Redesigning a Helical Minibinder for a TlpA Disulfide Reductase

A tryptophan sits in a loop just ahead of the paired cysteines of the target, a TlpA family protein disulfide reductase from Alicyclobacillus. A 79-residue minibinder meets this ring and the surrounding surface with two helices. All structures and binding outcomes here are computed, and none has been checked by experiment.

Target sequence: MTPVEVGGLAPDIQTKELSGESFSLQSLRGKPVLLNFFTPWCQPCIEETPDLKAFAEKYRNDIHVVMIDRGDGVGLVERYVTQYRLPASVVVLLDENDKWSGPYGVTGQPETFFITAGGKVVSHLLGPLTESQMLTYAKAAGMNVKEWGRTP

Starting binder: QRSRSSLYEQAREAYEKMQRMQNQLSSALRTLYRYLRSGGDDGDDREIIEDILEALRYYASKYRKHKREFLYYARELRR

Computed backbone of the complex, before any changes:
């Protein structure tokens, strides 16, 4: 199995939300997605969290912000969400066997994918992103469609 | 009552789960060692180290579980 490449369709993550509800990435078609792979003990992930929160709050109607944990138990992830006060608009996913890193070609954290409303991966970024960088890549994935121009 | 091809698939899945937990163990151990080498900078490092230790225990437990599953299926295939 070959990991997804930029331009390819994002593998359909099927797992549980931290809340216990079933999740499918395909269910988010219709809006762009910021998909962030993380662990609670990763210092660059922790440092990125304020920017993720600010971005998610500001653009909650324009893009889905999804964070997926890389193989930790529910307790550790719950403490992370509580400690850093992640807003309800951020979808937090459990992946207790780290099943989804391989299909995405994820080898470290944080790693972030920007995905179009149609499910196409348009960027895969390594390391923490600032809010400004998130905005740039989200626009490239089609956020703010009304302002979209014709660019090759 | 399982077919050999089903047993093979289950063994493969268990083995792959072992590999994924081994990868997380390695990543967390390298991160822990980096913090220990730096001598820890402040109280924030202490909380992160405690989280890393919890993660290591979790990954090790999952690794052992999947190893047991793999060995079970390997024995069944030998029969």
């Amino acid at each position: 199995m070959t990991p997804v490449e930029v331009g390819g369709l994002a593998p359909d993550i099927q797992t549980k939300e931290l809340s216990g509800e079933s999740f499918s990435l395909q269910s988010l078609r219709g809006k762009p997605v910021l998909l962030n792979f993380f662990t609670p003990w990763c210092q660059p992930c922790i440092e990125e969290t304020p920017d993720l929160k600010a971005f998610a709050e500001k653009y909650r109607n324009d893009i889905h912000v999804v964070m997926i944990d890389r193989g930790d138990g529910v307790g550790l992830v719950e403490r992370y969400v509580t400690q850093y006060r992640l807003p309800a608009s951020v979808v937090v996913l459990l992946d207790e066997n780290d099943k989804w890193s391989g299909p995405y070609g994820v080898t470290g954290q944080p790693e972030t994918f920007f995905i179009t409303a149609g499910g196409k991966v348009v960027s895969h970024l390594l390391g923490p992103l600032t809010e400004s960088q998130m905005l740039t890549y989200a626009k490239a994935a089609g956020m703010n469609v009304k302002e979209w121009g014709r660019t090759p | 009552q399982r077919s050999r091809s089903s047993l093979y698939e289950q063994a493969r899945e268990a083995y792959e789960k072992m590999q994924r937990m081994q990868n997380q163990l390695s990543s967390a151990l390298r991160t822990l060692y980096r913090y220990l080498r730096s001598g820890g900078d402040d109280g924030d490092d202490r909380e992160i180290i405690e989280d890393i230790l919890e993660a290591l225990r979790y990954y090790a437990s999952k690794y052992r579980k999947h190893k047991r599953e793999f060995l079970y299926y390997a024995r069944e295939l030998r029969r």

In the starting design, the binder's first helix runs past the target's Trp41, Arg70 and Asn97. Its second helix also touches Trp41 and Asn97, along with Asp72, Leu76 and Arg79. Each trial alters the running best, initially this design, and is compared with it.

The first trial, Y58Q, replaces a second-helix tyrosine that rests on the target's Asp72 and Gly73 and hydrogen bonds to Glu96. Predicted binding is essentially unchanged, and the starting design stays. Gln58 bonds to the backbone of Gly73, while the binder's Ser27 and Lys62 gain hydrogen bonds and its Glu54 loses a salt bridge to the target's Arg79. These gains and losses may cancel.

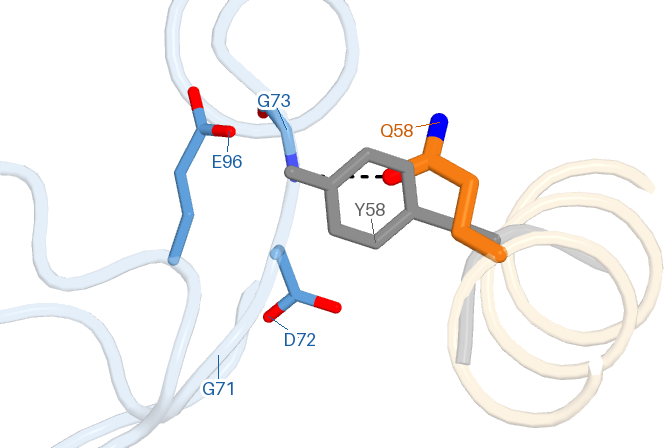
Y58Q beside target Gly71, Asp72, Gly73 and Glu96, with the old side chain gray, the new one orange and target residues blue. The close-ups each come from a single predicted structure, whose polar contacts are dashed; some don't hold up in repeat predictions, and the text doesn't count them.

D51G removes a second-helix side chain that lies against the target's Trp41 and Leu76. The substitution is predicted to weaken binding greatly and is dropped. The variant has no reliable bound arrangement from which to read contacts. Glycine offers no side chain for packing and tends to destabilize helices, and either effect could contribute.

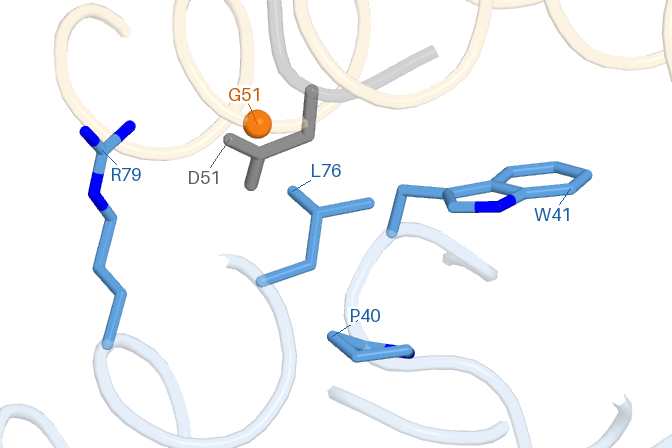
D51G with target Pro40, Trp41, Leu76 and Arg79.

One turn along, E54Q alters the glutamate that touches the target's Leu76 and forms the salt bridge with Arg79. Binding is predicted to weaken sharply, so the glutamate stays. Gln54 still touches Leu76 and hydrogen bonds to Arg79. Since the side chains are similar in shape, the lost charge is the likely cause, although the first trial shows that this bridge can lapse without penalty while the glutamate remains.

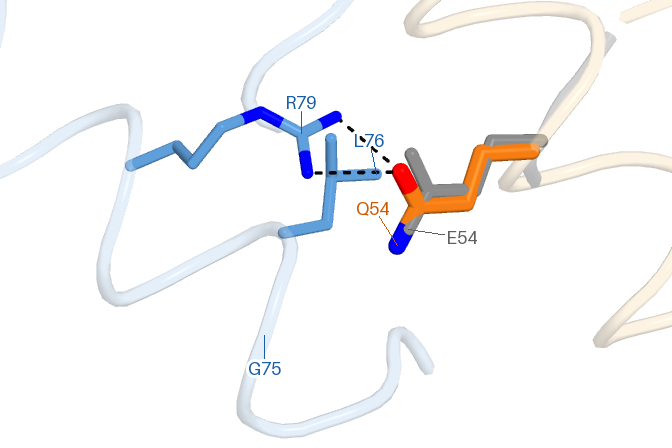
E54Q with target Gly75, Leu76 and Arg79.

E47Y puts an aromatic ring on the second helix where a glutamate only grazes the target's Gln83. The prediction shows little difference in binding, and the tyrosine is not kept. It finds no lasting partner, and the binder's Tyr35 loses its hydrogen bond to the target's Gln43. This position appears to be peripheral.

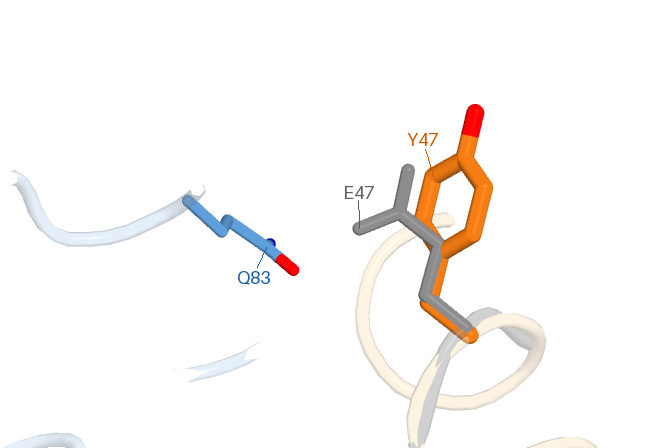
E47Y with target Gln83.

Next door, I48L swaps an isoleucine that contacts the target's Ile46 for its isomer. This is predicted to strengthen binding, and the variant becomes the running best. Leu48 lies against the target's Trp41 and Gln43 instead, though the bond from the binder's Tyr35 to Gln43 is lost. Leucine branches farther from the backbone, which may let it reach the tryptophan, and it also suits a helix better.

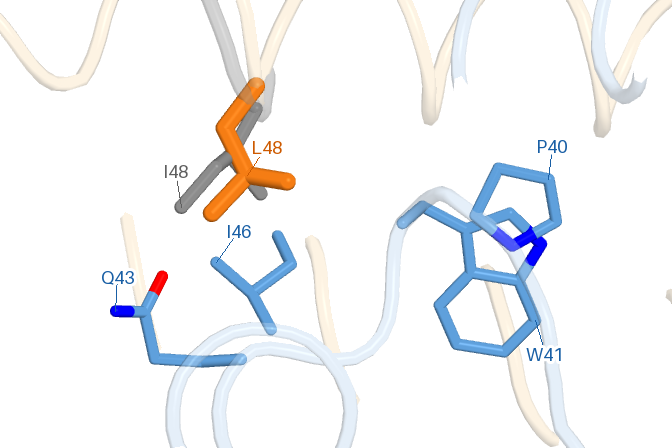
I48L with target Pro40, Trp41, Gln43 and Ile46.

On the first helix, Q24R replaces a glutamine that lies against the target's Arg70 and Asp98 and hydrogen bonds to both the side chain and backbone of Arg70. Predicted binding strengthens, and Arg24 joins Leu48 in the running best. The arginine keeps the packing and the backbone bond, and the binder's Tyr59 now also leans on the target's Trp41. Bringing a positive charge close to Arg70 should be costly, so the contacts explain the gain only partly. The nearby negative charge of Asp98 may compensate.

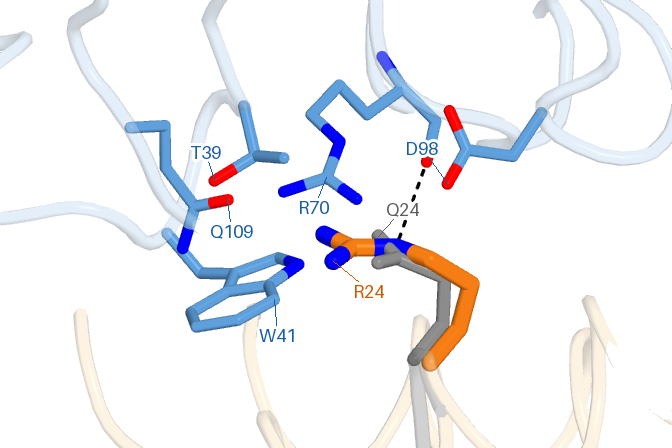
Q24R with target Thr39, Trp41, Arg70, Asp98 and Gln109.

The next trial combines I52M, E54Y and Y58H on the second helix. Ile52 touches the target's Trp41, Glu54 meets Leu76 and Arg79, and Tyr58 covers Asp72 and Gly73. Together the substitutions are predicted to weaken binding, and none is retained. Met52 still touches Trp41, and His58 keeps its packing while adding backbone bonds to Gly71 and Gly73. Tyr54 reaches Leu76 but cannot form the salt bridge. That loss is a plausible cause, given E54Q, but it is not isolated here.

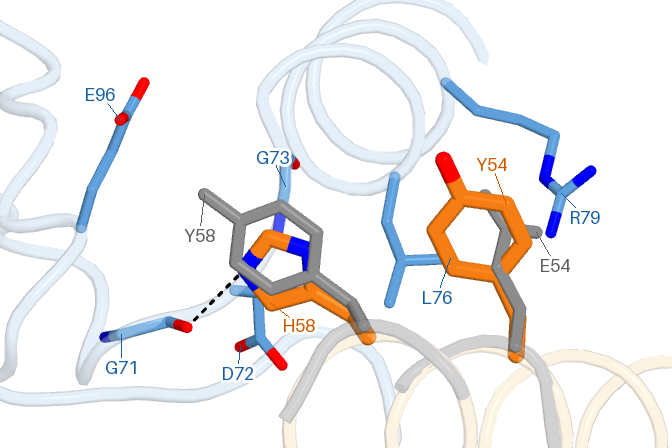
Y58H and E54Y with target Gly71, Asp72, Gly73, Leu76, Arg79 and Glu96.

L48I, D51M and E54Y come next as a group. Leu48 rests on the target's Trp41 and Gln43, while Asp51 and Glu54 now both touch Leu76 and pair with Arg79. The computed outcome is weaker binding, and the group is set aside. Ile48 trades Trp41 for Ile46, Tyr54 keeps only Leu76, and Met51 spreads across Pro40, Trp41, Leu76 and Arg79. The binder's Tyr35 bonds to Gln43, but its Lys62 loses a salt bridge to the target's Glu96. The added packing may fail to repay the loss of both acids near Arg79, though reversing I48L could also matter.

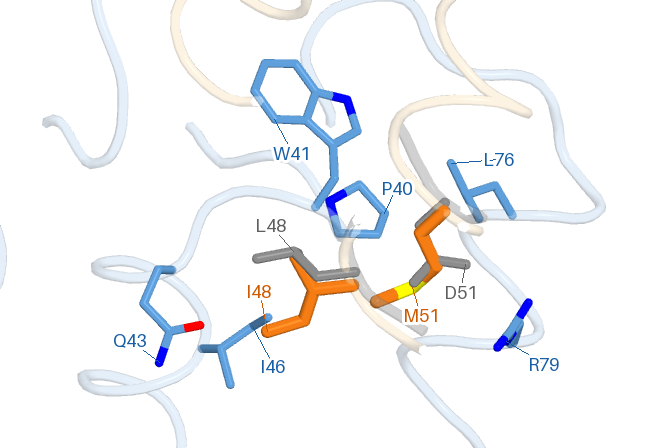
D51M and L48I with target Pro40, Trp41, Gln43, Ile46, Leu76 and Arg79.

M21Q, A28K and K62F span both helices. Met21 lies on the target's Asn97, Ala28 sits against Trp41, and Lys62 pairs with Glu96. A large loss of binding is predicted, and the running best stands. No dependable complex emerges. A long, charged lysine may not fit where alanine meets the tryptophan, but the other substitutions could share responsibility.

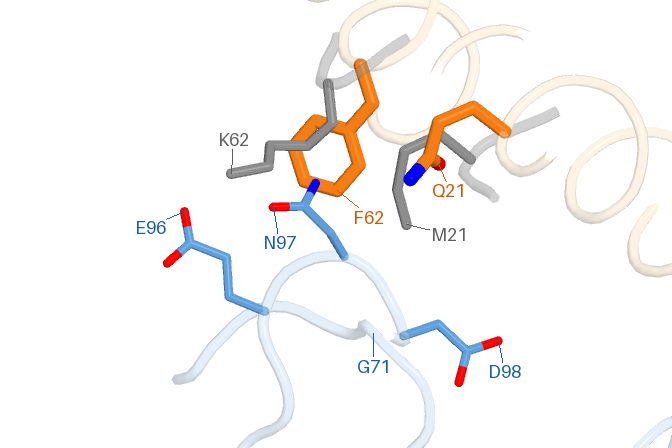
K62F and M21Q, overlaid on the earlier design's pose, with target Gly71, Glu96, Asn97 and Asp98.

Another trial joins M21K, E47D and Y59K. Met21 contacts the target's Asn97, Glu47 skims Gln83, and the second helix's Tyr59 both packs against and hydrogen bonds to Trp41 and Asp72. The combination is predicted to weaken binding severely and is discarded. Its placement on the target is too uncertain to interpret. Losing the tyrosine's ring and hydroxyl is one likely cost, although Met21 is replaced in both this trial and the previous one and may matter too.

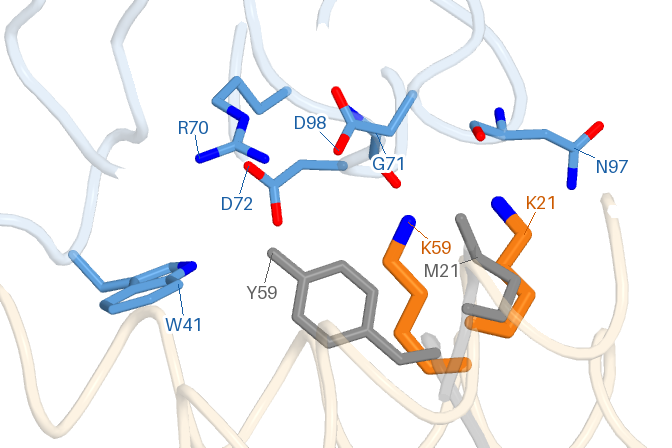
Y59K and M21K, overlaid on the earlier design's pose, with target Trp41, Arg70, Gly71, Asp72, Asn97 and Asp98.

D42S changes an aspartate in the loop between the binder's helices, with no consistent target contact. Predicted binding holds steady, and the running best is unaltered. Serine also stays clear of the target, which probably explains the indifference.

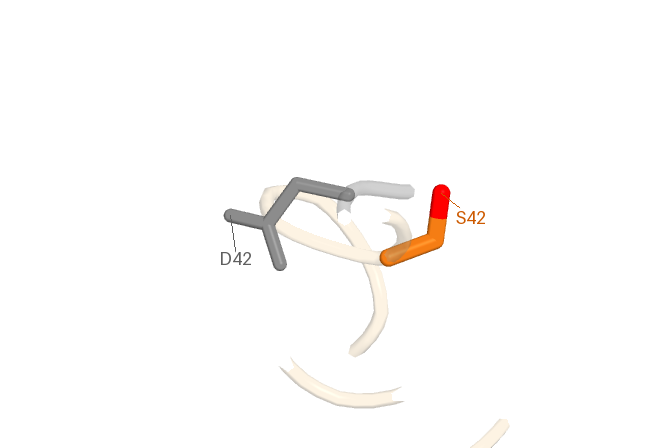
D42S, with no target residue near enough to draw.

K62L, made alone, replaces the second-helix lysine that pairs with the target's Glu96. It leaves predicted binding about level and is not adopted. Leu62 only brushes Glu96 and Asn97. This salt bridge therefore seems dispensable, and its loss alone is unlikely to explain the result of the group containing K62F.

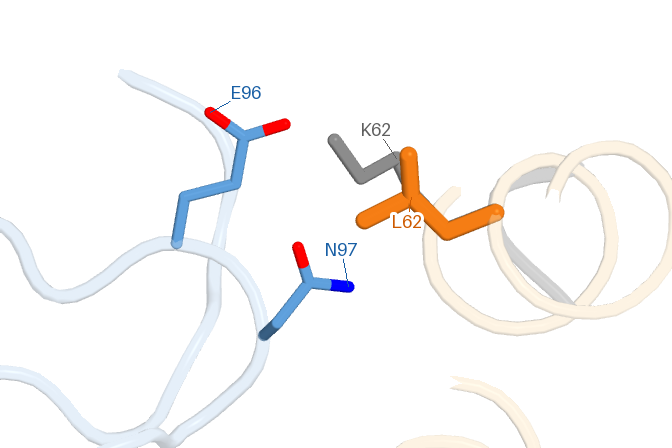
K62L with target Glu96 and Asn97.

S27E, R46L and H66N are tried together. On the first helix, Ser27 makes only glancing contact with the target's Trp41 and Gln109. On the second, Arg46 has no regular partner, and His66 touches and hydrogen bonds to Asn97. The set is predicted to strengthen binding, and all three enter the running best. Glu27 lies against Trp41, forms a salt bridge with Arg70 and hydrogen bonds to Gln109. Leu46 stays off the target, Asn66 keeps the bond to Asn97, and the binder's Arg20 gains one to the backbone of Asp98. Glu27 is the likeliest contributor, perhaps also easing repulsion between the binder's Arg24 and the target's Arg70, but it is never tested alone.

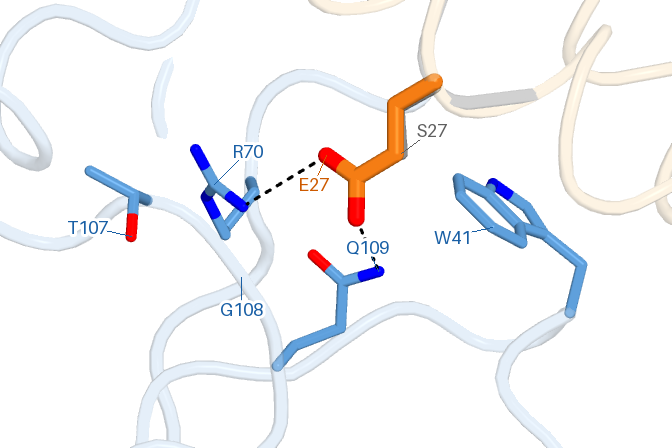
S27E with target Trp41, Arg70, Thr107, Gly108 and Gln109.

E13D and R34A, at first-helix positions with no stable target contact, accompany I52A, which shortens a side chain resting on the target's Trp41. Binding is predicted to stay much the same, and the substitutions are not carried forward. Asp13 and Ala34 remain unengaged, and Ala52 hardly reaches the ring. Bulk at position 52 seems optional here, perhaps because other residues already surround the tryptophan.

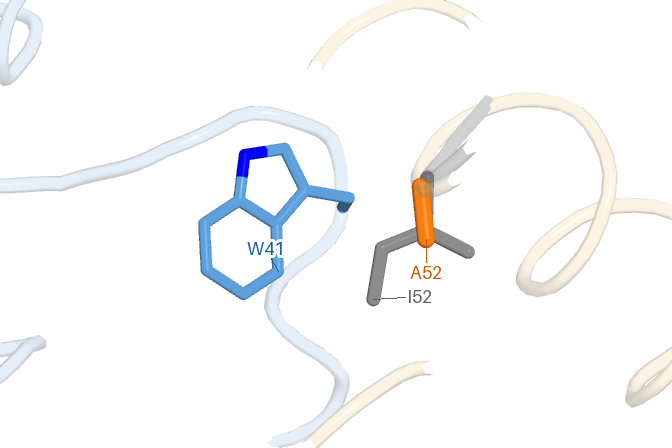
I52A with target Trp41.

R24E, T31V and Y35R all fall on the first helix. Arg24 meets the target's Arg70 and Asp98, Thr31 touches Trp41, and Tyr35 by now hydrogen bonds to the backbone of Trp41 and to Gln43. Predicted binding weakens drastically, and the running best is retained. The variant yields no trustworthy bound structure. Glu24 might be repelled by the target's Asp98 and the binder's own Glu27, but this cannot be separated from the changes around the tryptophan.

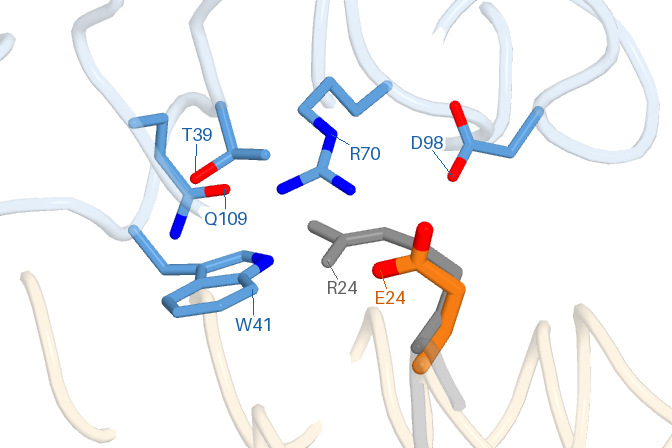
R24E, overlaid on the earlier design's pose, with target Thr39, Trp41, Arg70, Asp98 and Gln109.

A74M enlarges an alanine far along the second helix that has no persistent contact with the target. No appreciable change in binding is predicted, and alanine stays. Methionine does not engage the target either, so its extra nonpolar surface presumably adds nothing to the interface.

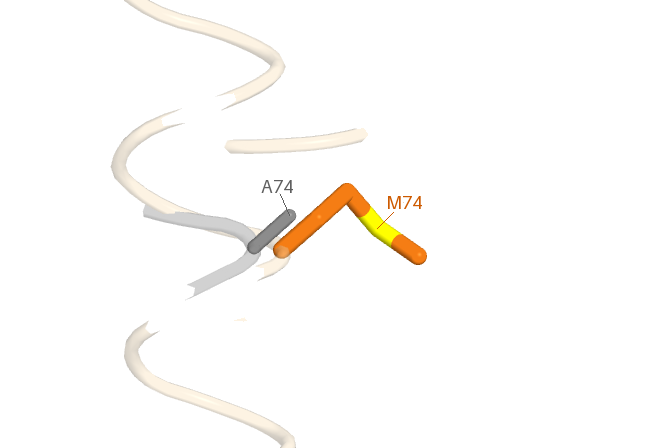
A74M, with no target residue within drawing range.

The best design overall carries Q24R, S27E, R46L, I48L and H66N. It is predicted to bind much more strongly than the starting design, and its interface is modelled with confidence.

Final binder: QRSRSSLYEQAREAYEKMQRMQNRLSEALRTLYRYLRSGGDDGDDLELIEDILEALRYYASKYRKNKREFLYYARELRR

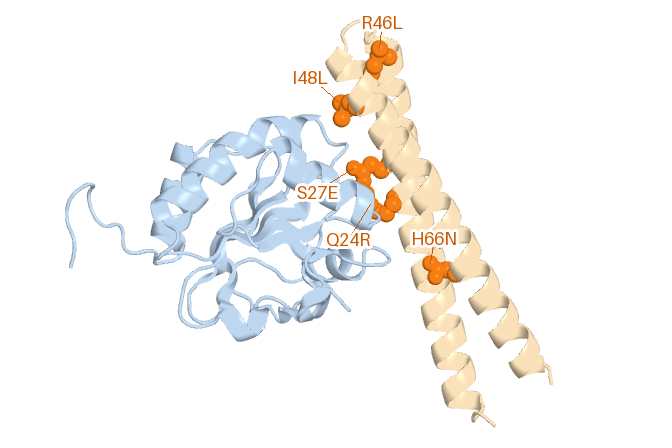
The final complex, with the target pale blue, the binder pale orange and side chains that differ from the start as orange spheres.

The predictions favor a binder that surrounds the target's Trp41. Leucine suits binder position 48 better than isoleucine. Small side chains at 28 and 31 and tyrosines at 35 and 59 also meet the tryptophan and are prudent to keep, although they are only ever changed in groups, as is Met21 beside the target's Asn97.

Around this core, the predictions favor acidic side chains facing the target's arginines: Glu54, with Asp51 nearby, at Arg79, and probably Glu27 at Arg70. Position 24 does better with arginine than glutamine, lying against the target's Arg70 and Asp98. Binder positions 47, 52, 58 and 62 tolerate at least some change, while the substitutions at 42 and 74, away from the target, bring no predicted gain. The clearest things to avoid are glycine at 51 and a neutral side chain at 54. Lysine at 28 or 59 and glutamate at 24 are suspect, on the less direct evidence of combined substitutions.